The binder, an antibody Fv, covers a mostly helical surface of a post-transcriptional regulator from Bacillaceae, where aromatic and aliphatic side chains lie among polar and charged ones.

Target sequence: MKTNHPYDSFRQHVSPALQVKLDEIQFYGYGNVKEDEFWSFLTKKKWKKPKEDVKLFEIIEDIMAVKAGEYINYSTVEALRGSDLSISEEDMKSLFK

Starting design: VH: QVQLQESGPGLVKPSETLSLTCTVSGFSMRDQLLHWVRQAPGKGLEWLGVIIDSGYAKYNTPFTSRLTISVDTSKNQFSLKLSSVTAADTAVYYCARMNEGFFDHWGQGTLVTVSS VL: EIVLTQSPDFQSVTPKEKVTITCRASQSVGLLLHWYQQKPDQSPKLLIKHTSELASGIPSRFSGSGSGTDFTLTINSLEAEDAATYYCQQSYSQPLTFGQGTKLEIK

The two are predicted to dock like this:
């Protein structure tokens, strides 16, 4: 559906940095995370107060600074908070993988 | 400064309910993974379960029928109730905060002895 | 359930020596393996997170390595204050599990 964030226009330009992070998360053993879910984490958790004059390199720096465990911590909390607690085994395991 | 502190009775009779409270300070319970872990005397560490501020909890499988974890964000507390206790439930009980899969802060622990 | 088996269970060591503790997982946990130190009558203290990352305030004589199923905690030059029990913990899947512990004593 339609969600807007001021940084959404940068998403295609930072795709290589996103892929590096997704690969890092998988390397730690946390599993395969979809880019859409990771972008949602960035916009909802990391960029609550977006800058009007943000530069591309600042967005890349923010992406590269994310620790794999930080994302998994967020993902686990959101899965437990969600309205449908009968979700898949993958979502149940996000607490610890 | 992040702090967790357990409180509750140190002695519980068999078949009764063990009840403990963890009081937290120095951080908001919002978006936090809060756990109970226990350690029988001279033994290793055993994970009991986790709760978040909305009240949703997950329990280690052996405890699903006896264990309830609850939270009261207005008091900065989360609690443990373990029903139908036996001597096997004698342990030091810890509350702990999880971050990135590891426990970055622990309470000091409280010994609970189950004895007739 | 992922079983973590530590080795040795107990070791008596002389100060300044190098100490190695191993943790073996019953299945791969990736890098999701953490180490704690516990002194008598105290709560556990985080030493190493994610296999090899030193926790804040932990002396550089501690290090961790490994991946998958085989992990090592190393104390490069043992100090008397390092006498404690050491535990590994995995966060790959629930239930969270700990190793049985390795007790280090000073000779």
């Amino acid at each position: 559906m339609k969600t807007n964030h001021p940084y959404d226009s940068f998403r295609q330009h930072v795709s290589p940095a996103l892929q590096v992070k997704l690969d890092e998360i998988q390397f730690y053993g946390y599993g395969n995370v979809k880019e859409d879910e990771f972008w949602s984490f960035l916009t909802k958790k990391k960029w609550k107060k977006p800058k009007e004059d943000v530069k591309l390199f600042e967005i890349i720096e923010d992406i590269m600074a994310v620790k794999a465990g930080e994302y998994i911590n967020y993902s686990t909390v959101e899965a437990l908070r969600g309205s449908d607690l009968s979700i898949s085994e993958e979502d149940m395991k996000s607490l610890f993988k | 400064q992040v702090q967790l502190q357990e409180s509750g009775p140190g002695l519980v009779k068999p078949s009764e309910t063990l009840s403990l409270t963890c009081t937290v300070s120095g951080f908001s319970m919002r978006d936090q993974l809060l756990h109970w872990v226990r350690q029988a005397p001279g033994k290793g560490l055993e994970w009991l379960g986790v709760i978040i501020d909305s009240g949703y909890a997950k329990y280690n499988t052996p405890f699903t029928s006896r264990l309830t974890i609850s939270v009261d964000t207005s008091k900065n507390q989360f609690s443990l109730k373990l029903s139908s206790v036996t001597a096997a439930d004698t342990a030091v009980y810890y509350c702990a905060r999880m971050n990135e899969g590891f426990f970055d802060h622990w309470g000091q622990g409280t010994l609970v002895t189950v004895s007739s | 359930e992922i079983v973590l088996t530590q080795s040795p269970d107990f070791q008596s060591v002389t100060p300044k020596e190098k100490v190695t503790i191993t943790c073996r997982a019953s299945q791969s946990v990736g890098l999701l393996l953490h180490w704690y130190q516990q002194k008598p009558d105290q709560s556990p203290k985080l030493l190493i997170k994610h296999t090899s990352e030193l926790a804040s305030g932990i002396p550089s004589r501690f290090s961790g390595s490994g991946s998958g199923t085989d992990f090592t905690l190393t104390i490069n030059s043992l100090e008397a204050e390092d006498a404690a029990t050491y535990y590994c913990q995995q966060s790959y899947s629930q239930p969270l599990t700990f190793g049985q512990g390795t007790k280090l004593e000073i000779k």

All structures and outcomes here come from computational prediction, and none from an assay. Binder residues carry H: or L: for the heavy or light chain, while target residues have no prefix. Numbering is sequential along each chain. Each round edits the template, the best design so far.

Round 1 makes L:L31I in CDR-L1, and predicted affinity falls. L:Leu31 rests against Phe27 and Tyr28, and its backbone hydrogen bonds to that of Tyr28. Isoleucine keeps only the Tyr28 packing, and hydrogen bonds from H:Glu100 and L:His50 to Tyr30 and from L:Glu53 to Tyr28 also vanish. Branching next to the backbone may unsettle this whole patch.

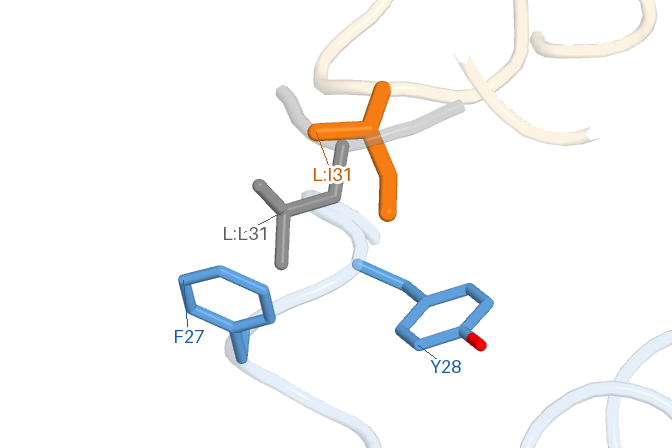
L:L31I beside Phe27 and Tyr28, with the old side chain gray, the new one orange and target residues blue. Each close-up shows one of several predicted models, with close polar atoms joined by dashes; some don't hold up in repeat predictions, and the text doesn't count them.

Round 2 tries H:V50A in CDR-H2, and modelled binding goes down. Neither side chain holds a lasting target contact, but H:Ile52 leaves Arg81, H:Arg30 approaches that same positive residue, and H:Lys58 meets Phe96. The valine may help position its neighbours.

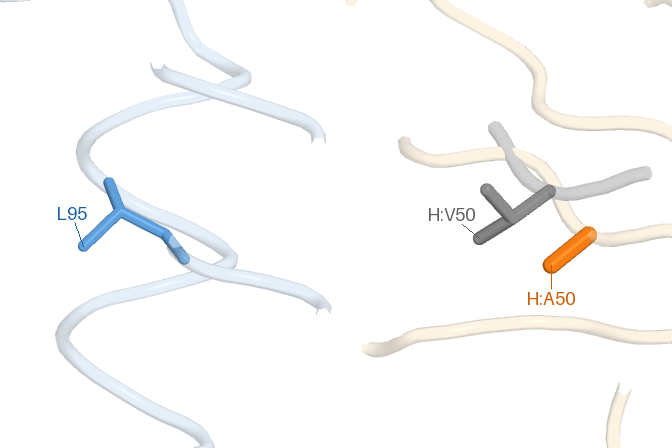
H:V50A, shown with Leu95.

Round 3 combines H:Y56T and H:N99Y, and in comparison to the template it gains predicted affinity. The smaller threonine preserves the packing against Leu80, while in CDR-H3 tyrosine lies against Asn73, which asparagine only grazed. That fuller contact may help, though the edits are not separated here. Both enter the template.

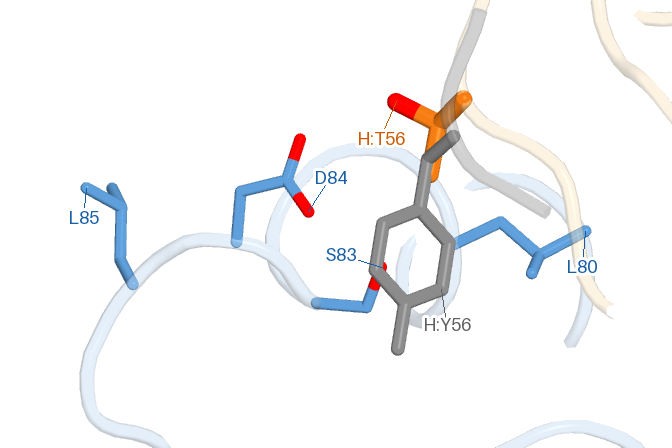
H:Y56T with Leu80, Ser83, Asp84 and Leu85.

In round 4, H:M98I in CDR-H3 is predicted to be neutral for binding. Methionine packs against Leu95 and Phe96, whereas isoleucine just brushes Asn73. H:His35, H:Trp47 and H:Val50 lose Phe96 too, which suggests that holding the target's C-terminal end is worth little. The template is unchanged.

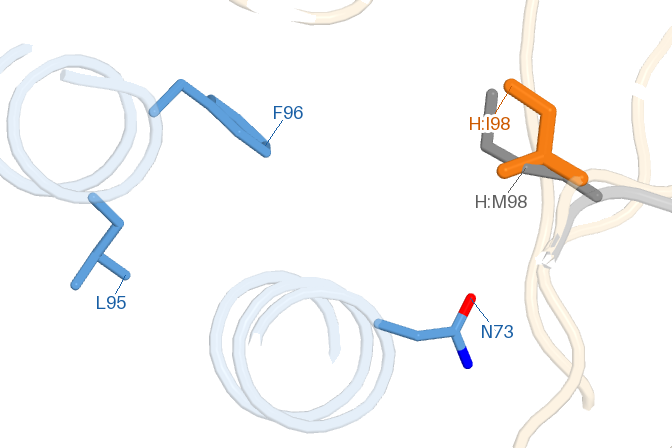
H:M98I with Asn73, Leu95 and Phe96.

Round 5 tests H:M98Q with L:L32I, and the computed verdict is a gain. Glutamine likewise gives up Leu95 and Phe96 for a faint touch on Asn73. L:Ile32 keeps leucine's contacts with Tyr28 and Tyr30 and adds Gly29, while H:Glu100 gains packing against Lys67 and L:His50 against Tyr30. A closer fit around these tyrosines is a plausible cause, but credit belongs to the pair, and both are carried forward.

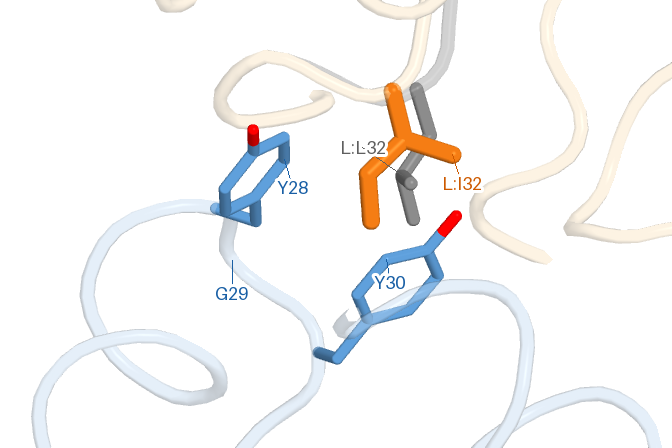
L:L32I with Tyr28, Gly29 and Tyr30.

Round 6 pairs H:S54R with the reversion H:Y99N, leaving predicted affinity about level. The arginine lies along Arg81 and hydrogen bonds to its backbone, where serine hardly reached. H:Asn99 skims Asn73 much as the tyrosine does in this template, and H:Leu33 gains packing there. The edits may offset each other or both matter little, and neither is kept.

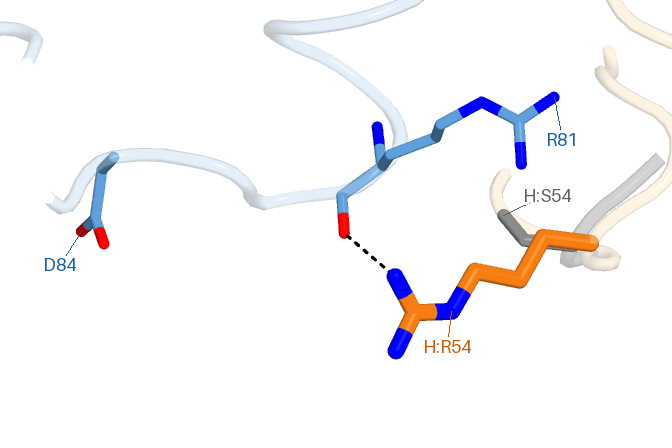
H:S54R with Arg81 and Asp84.

Round 7 brings H:Q98T and L:I32V, and modelled binding goes down. Threonine, like glutamine, scarcely meets Asn73. Valine, a carbon shorter than isoleucine, loses Gly29, and L:His50 loses its hydrogen bond and packing with Tyr30. New contacts from H:Tyr99 to Asn73 and L:Tyr92 to Gly29 apparently fail to compensate, though either edit could be responsible.

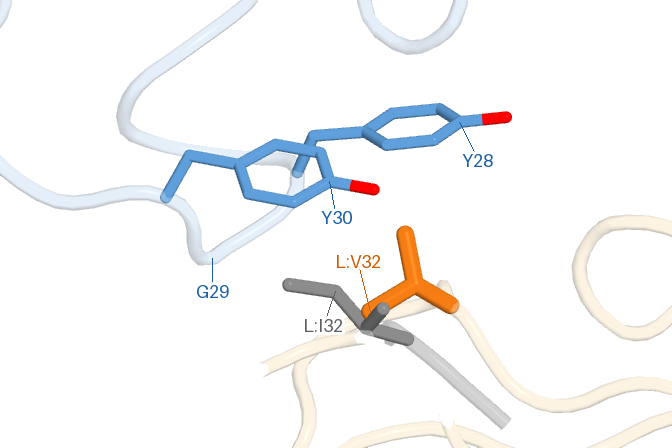
L:I32V with Tyr28, Gly29 and Tyr30.

In round 8, the binder carrying H:D31K and H:D53I shows a large loss of predicted affinity against the template. H:Asp31 in CDR-H1 forms salt bridges with Lys45 and Arg81, despite lying near Glu78, and H:Asp53 in CDR-H2 also pairs with Arg81. The variant cannot be placed reliably, so its contacts are unknown. Removing both carboxylates and facing a basic patch with lysine probably destroys an electrostatic anchor.

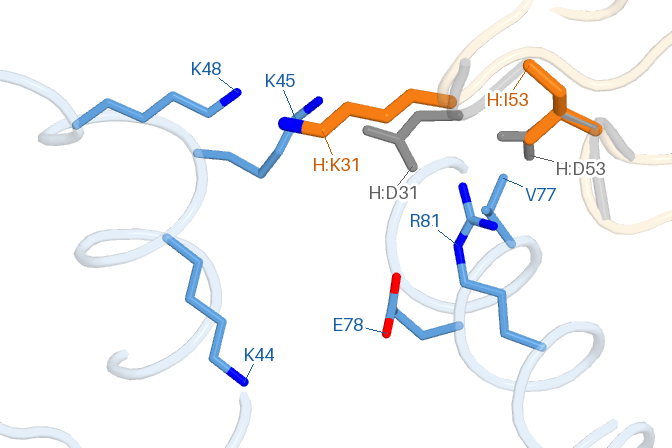
H:D31K and H:D53I laid onto the earlier design's pose, with Lys45, Glu78 and Arg81 among the residues drawn.

In round 9, L:S93W in CDR-L3 is expected to be neutral for binding. Serine only grazes Lys97, while tryptophan spreads against Lys93 and Lys97, and H:Leu33 picks up Asn73. Contact with the C-terminal end again seems to count for little, and serine stays.

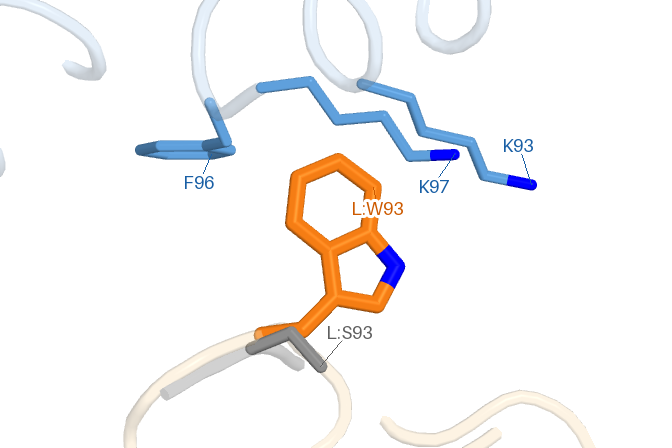
L:S93W with Lys93, Phe96 and Lys97.

Round 10 tests H:E100R with L:H50Y, and the computed verdict is neutral. H:Glu100 packs against Lys67 and Gly69 and makes a backbone hydrogen bond to Asn73. Arginine keeps Gly69 and forms a salt bridge with Glu70, while H:Gly101 takes over the Asn73 bond. L:Tyr50 retains Tyr28 but exchanges Tyr30 for Gly69, and L:Ile32 slips off Tyr28 and Gly29. Gains and losses may cancel, and the template stands.

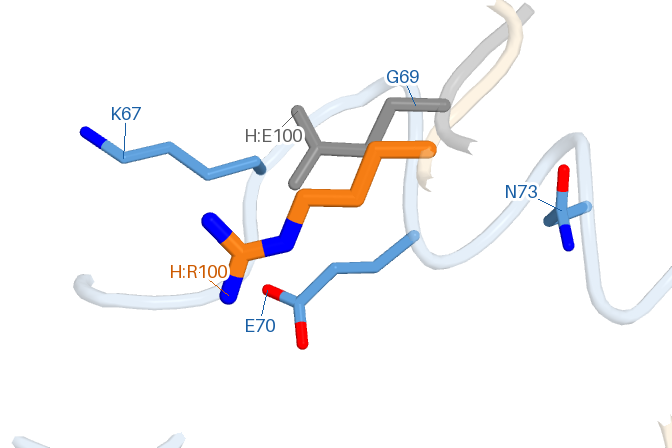
H:E100R with Lys67, Gly69, Glu70 and Asn73.

Round 11 makes L:S93E, and predicted affinity is about on a par with the template. Glutamate could in principle pair with Lys97, which serine brushes, but it finds no stable partner. H:Glu100 adds packing against Glu70 without evident benefit, and the edit is dropped.

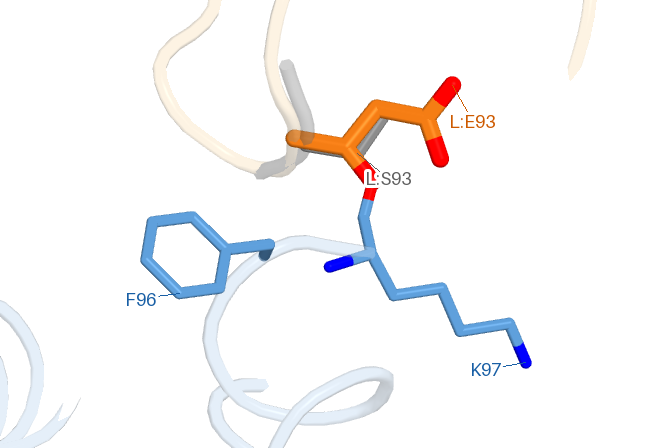
L:S93E with Phe96 and Lys97.

Round 12 introduces L:T51A and L:Q94F, and modelled binding stays put. Neither residue at L:51 engages the target steadily. Phenylalanine packs against Thr76 and Phe96, where glutamine only skimmed Phe96, and H:Leu33 and H:Glu100 gain Asn73 and Glu70 respectively. The contacts do not explain why this extra packing earns nothing, and neither edit is retained.

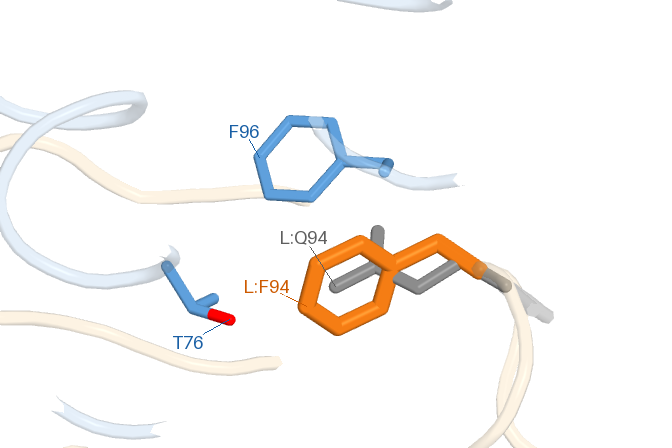
L:Q94F with Thr76 and Phe96.

In round 13, the binder carrying H:T56F and H:Q98E has lower predicted affinity than the template. H:Thr56 touches Leu80 and hydrogen bonds to Asp84. Phenylalanine keeps Leu80 and adds Arg81, but has no hydroxyl for that bond. H:Glu98 remains at the fringe of Asn73, and L:His50 loses its packing with Tyr30. The missing bond or the new unpaired charge could each be costly.

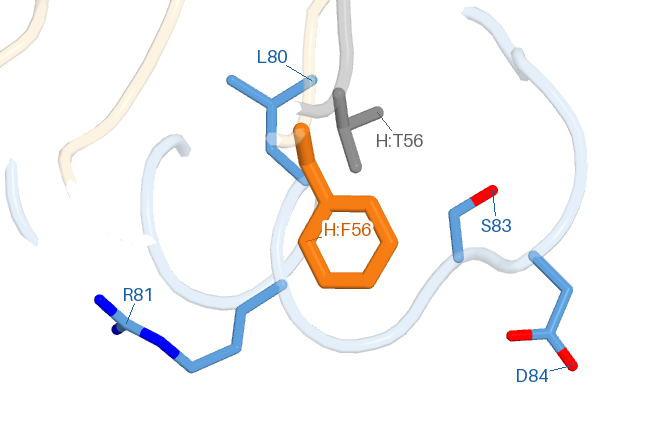
H:T56F with Leu80, Arg81, Ser83 and Asp84.

In round 14, H:G101T in CDR-H3 is predicted to be beneficial for binding. Glycine makes only glancing contact with Tyr30 and Asn73, whereas threonine supplies a side chain that sits against Ile72. This nonpolar contact seems to outweigh the departure of L:Ile32 from Tyr28, Gly29 and Tyr30. The edit joins the template.

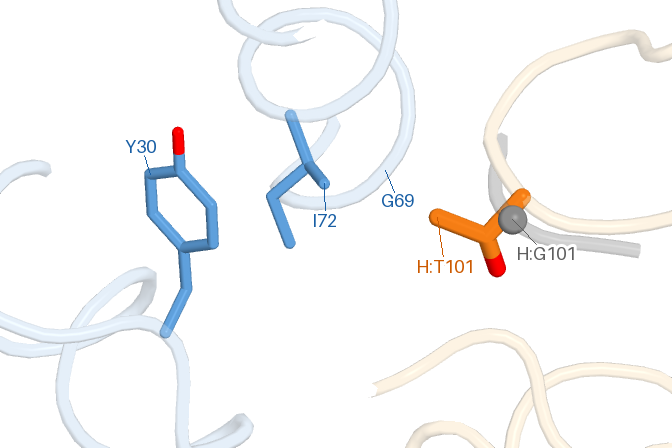
H:G101T with Tyr30, Gly69 and Ile72.

Round 15 tests L:E53M in CDR-L2, and the computed verdict is a loss. Glutamate hydrogen bonds to Tyr28, while methionine, a poor acceptor, hardly touches it. H:Glu100 gains a salt bridge with Lys67, but the polar contact with Tyr28 appears to be worth more.

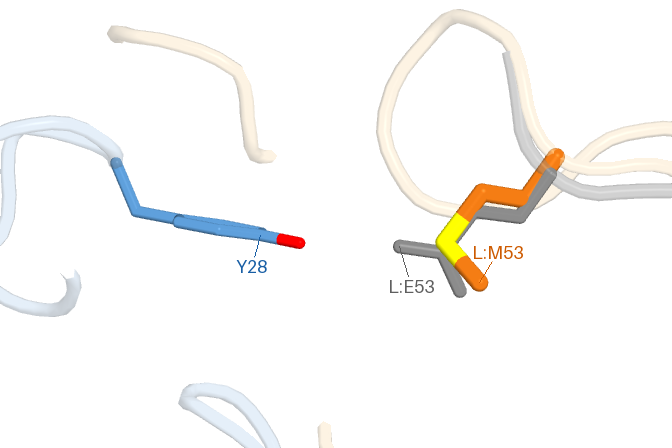
L:E53M with Tyr28.

Round 16 combines H:E100Y and L:E53W, and modelled binding goes down sharply. Tyrosine reproduces glutamate's packing against Lys67, Gly69 and Glu70 and its backbone hydrogen bond to Asn73. Tryptophan, like methionine, forfeits the Tyr28 hydrogen bond. That loss probably contributes, but the contacts alone do not explain the size of the drop.

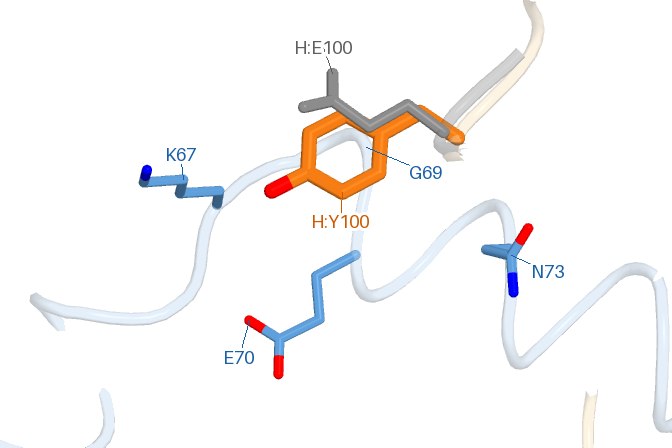
H:E100Y with Lys67, Gly69, Glu70 and Asn73, the old binder laid onto the new pose.

The best design is the template from round 14, carrying H:Y56T, H:M98Q, H:N99Y, H:G101T and L:L32I. It is predicted to bind far better than the start, and its interface is modelled with confidence.

Final design: VH: QVQLQESGPGLVKPSETLSLTCTVSGFSMRDQLLHWVRQAPGKGLEWLGVIIDSGTAKYNTPFTSRLTISVDTSKNQFSLKLSSVTAADTAVYYCARQYETFFDHWGQGTLVTVSS VL: EIVLTQSPDFQSVTPKEKVTITCRASQSVGLILHWYQQKPDQSPKLLIKHTSELASGIPSRFSGSGSGTDFTLTINSLEAEDAATYYCQQSYSQPLTFGQGTKLEIK

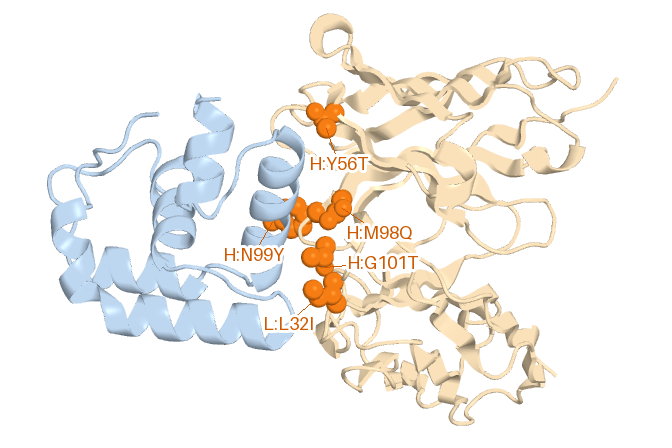
The whole final complex, with the target pale blue, the binder pale orange and side chains that differ from the start as orange spheres.

Against this target, the predictions favor acidic side chains at H:31 and H:53 to meet the basic patch of Lys45 and Arg81. Around Phe27 and Tyr28, they favor leucine at L:31 and a hydrogen bond acceptor such as glutamate at L:53, with L:His50 packing alongside. In CDR-H3, they prefer threonine to glycine at H:101, facing Ile72, while H:Glu100 covers Lys67, Gly69 and Glu70. H:Leu33 and H:Ile52 provide nonpolar cover for the helix bearing Thr76, Val77 and Leu80. H:Thr56 with H:Tyr99, and H:Gln98 with L:Ile32, are supported only as pairs.

The predictions argue against removing the aspartates at H:31 and H:53 together, putting a hydrophobic residue at L:53, using isoleucine at L:31 or shrinking H:Val50. They also disfavor H:Thr98 with L:Val32 and H:Phe56 with H:Glu98, and they show no clear reward for extra packing on the target's C-terminal end, from Lys93 to Lys97.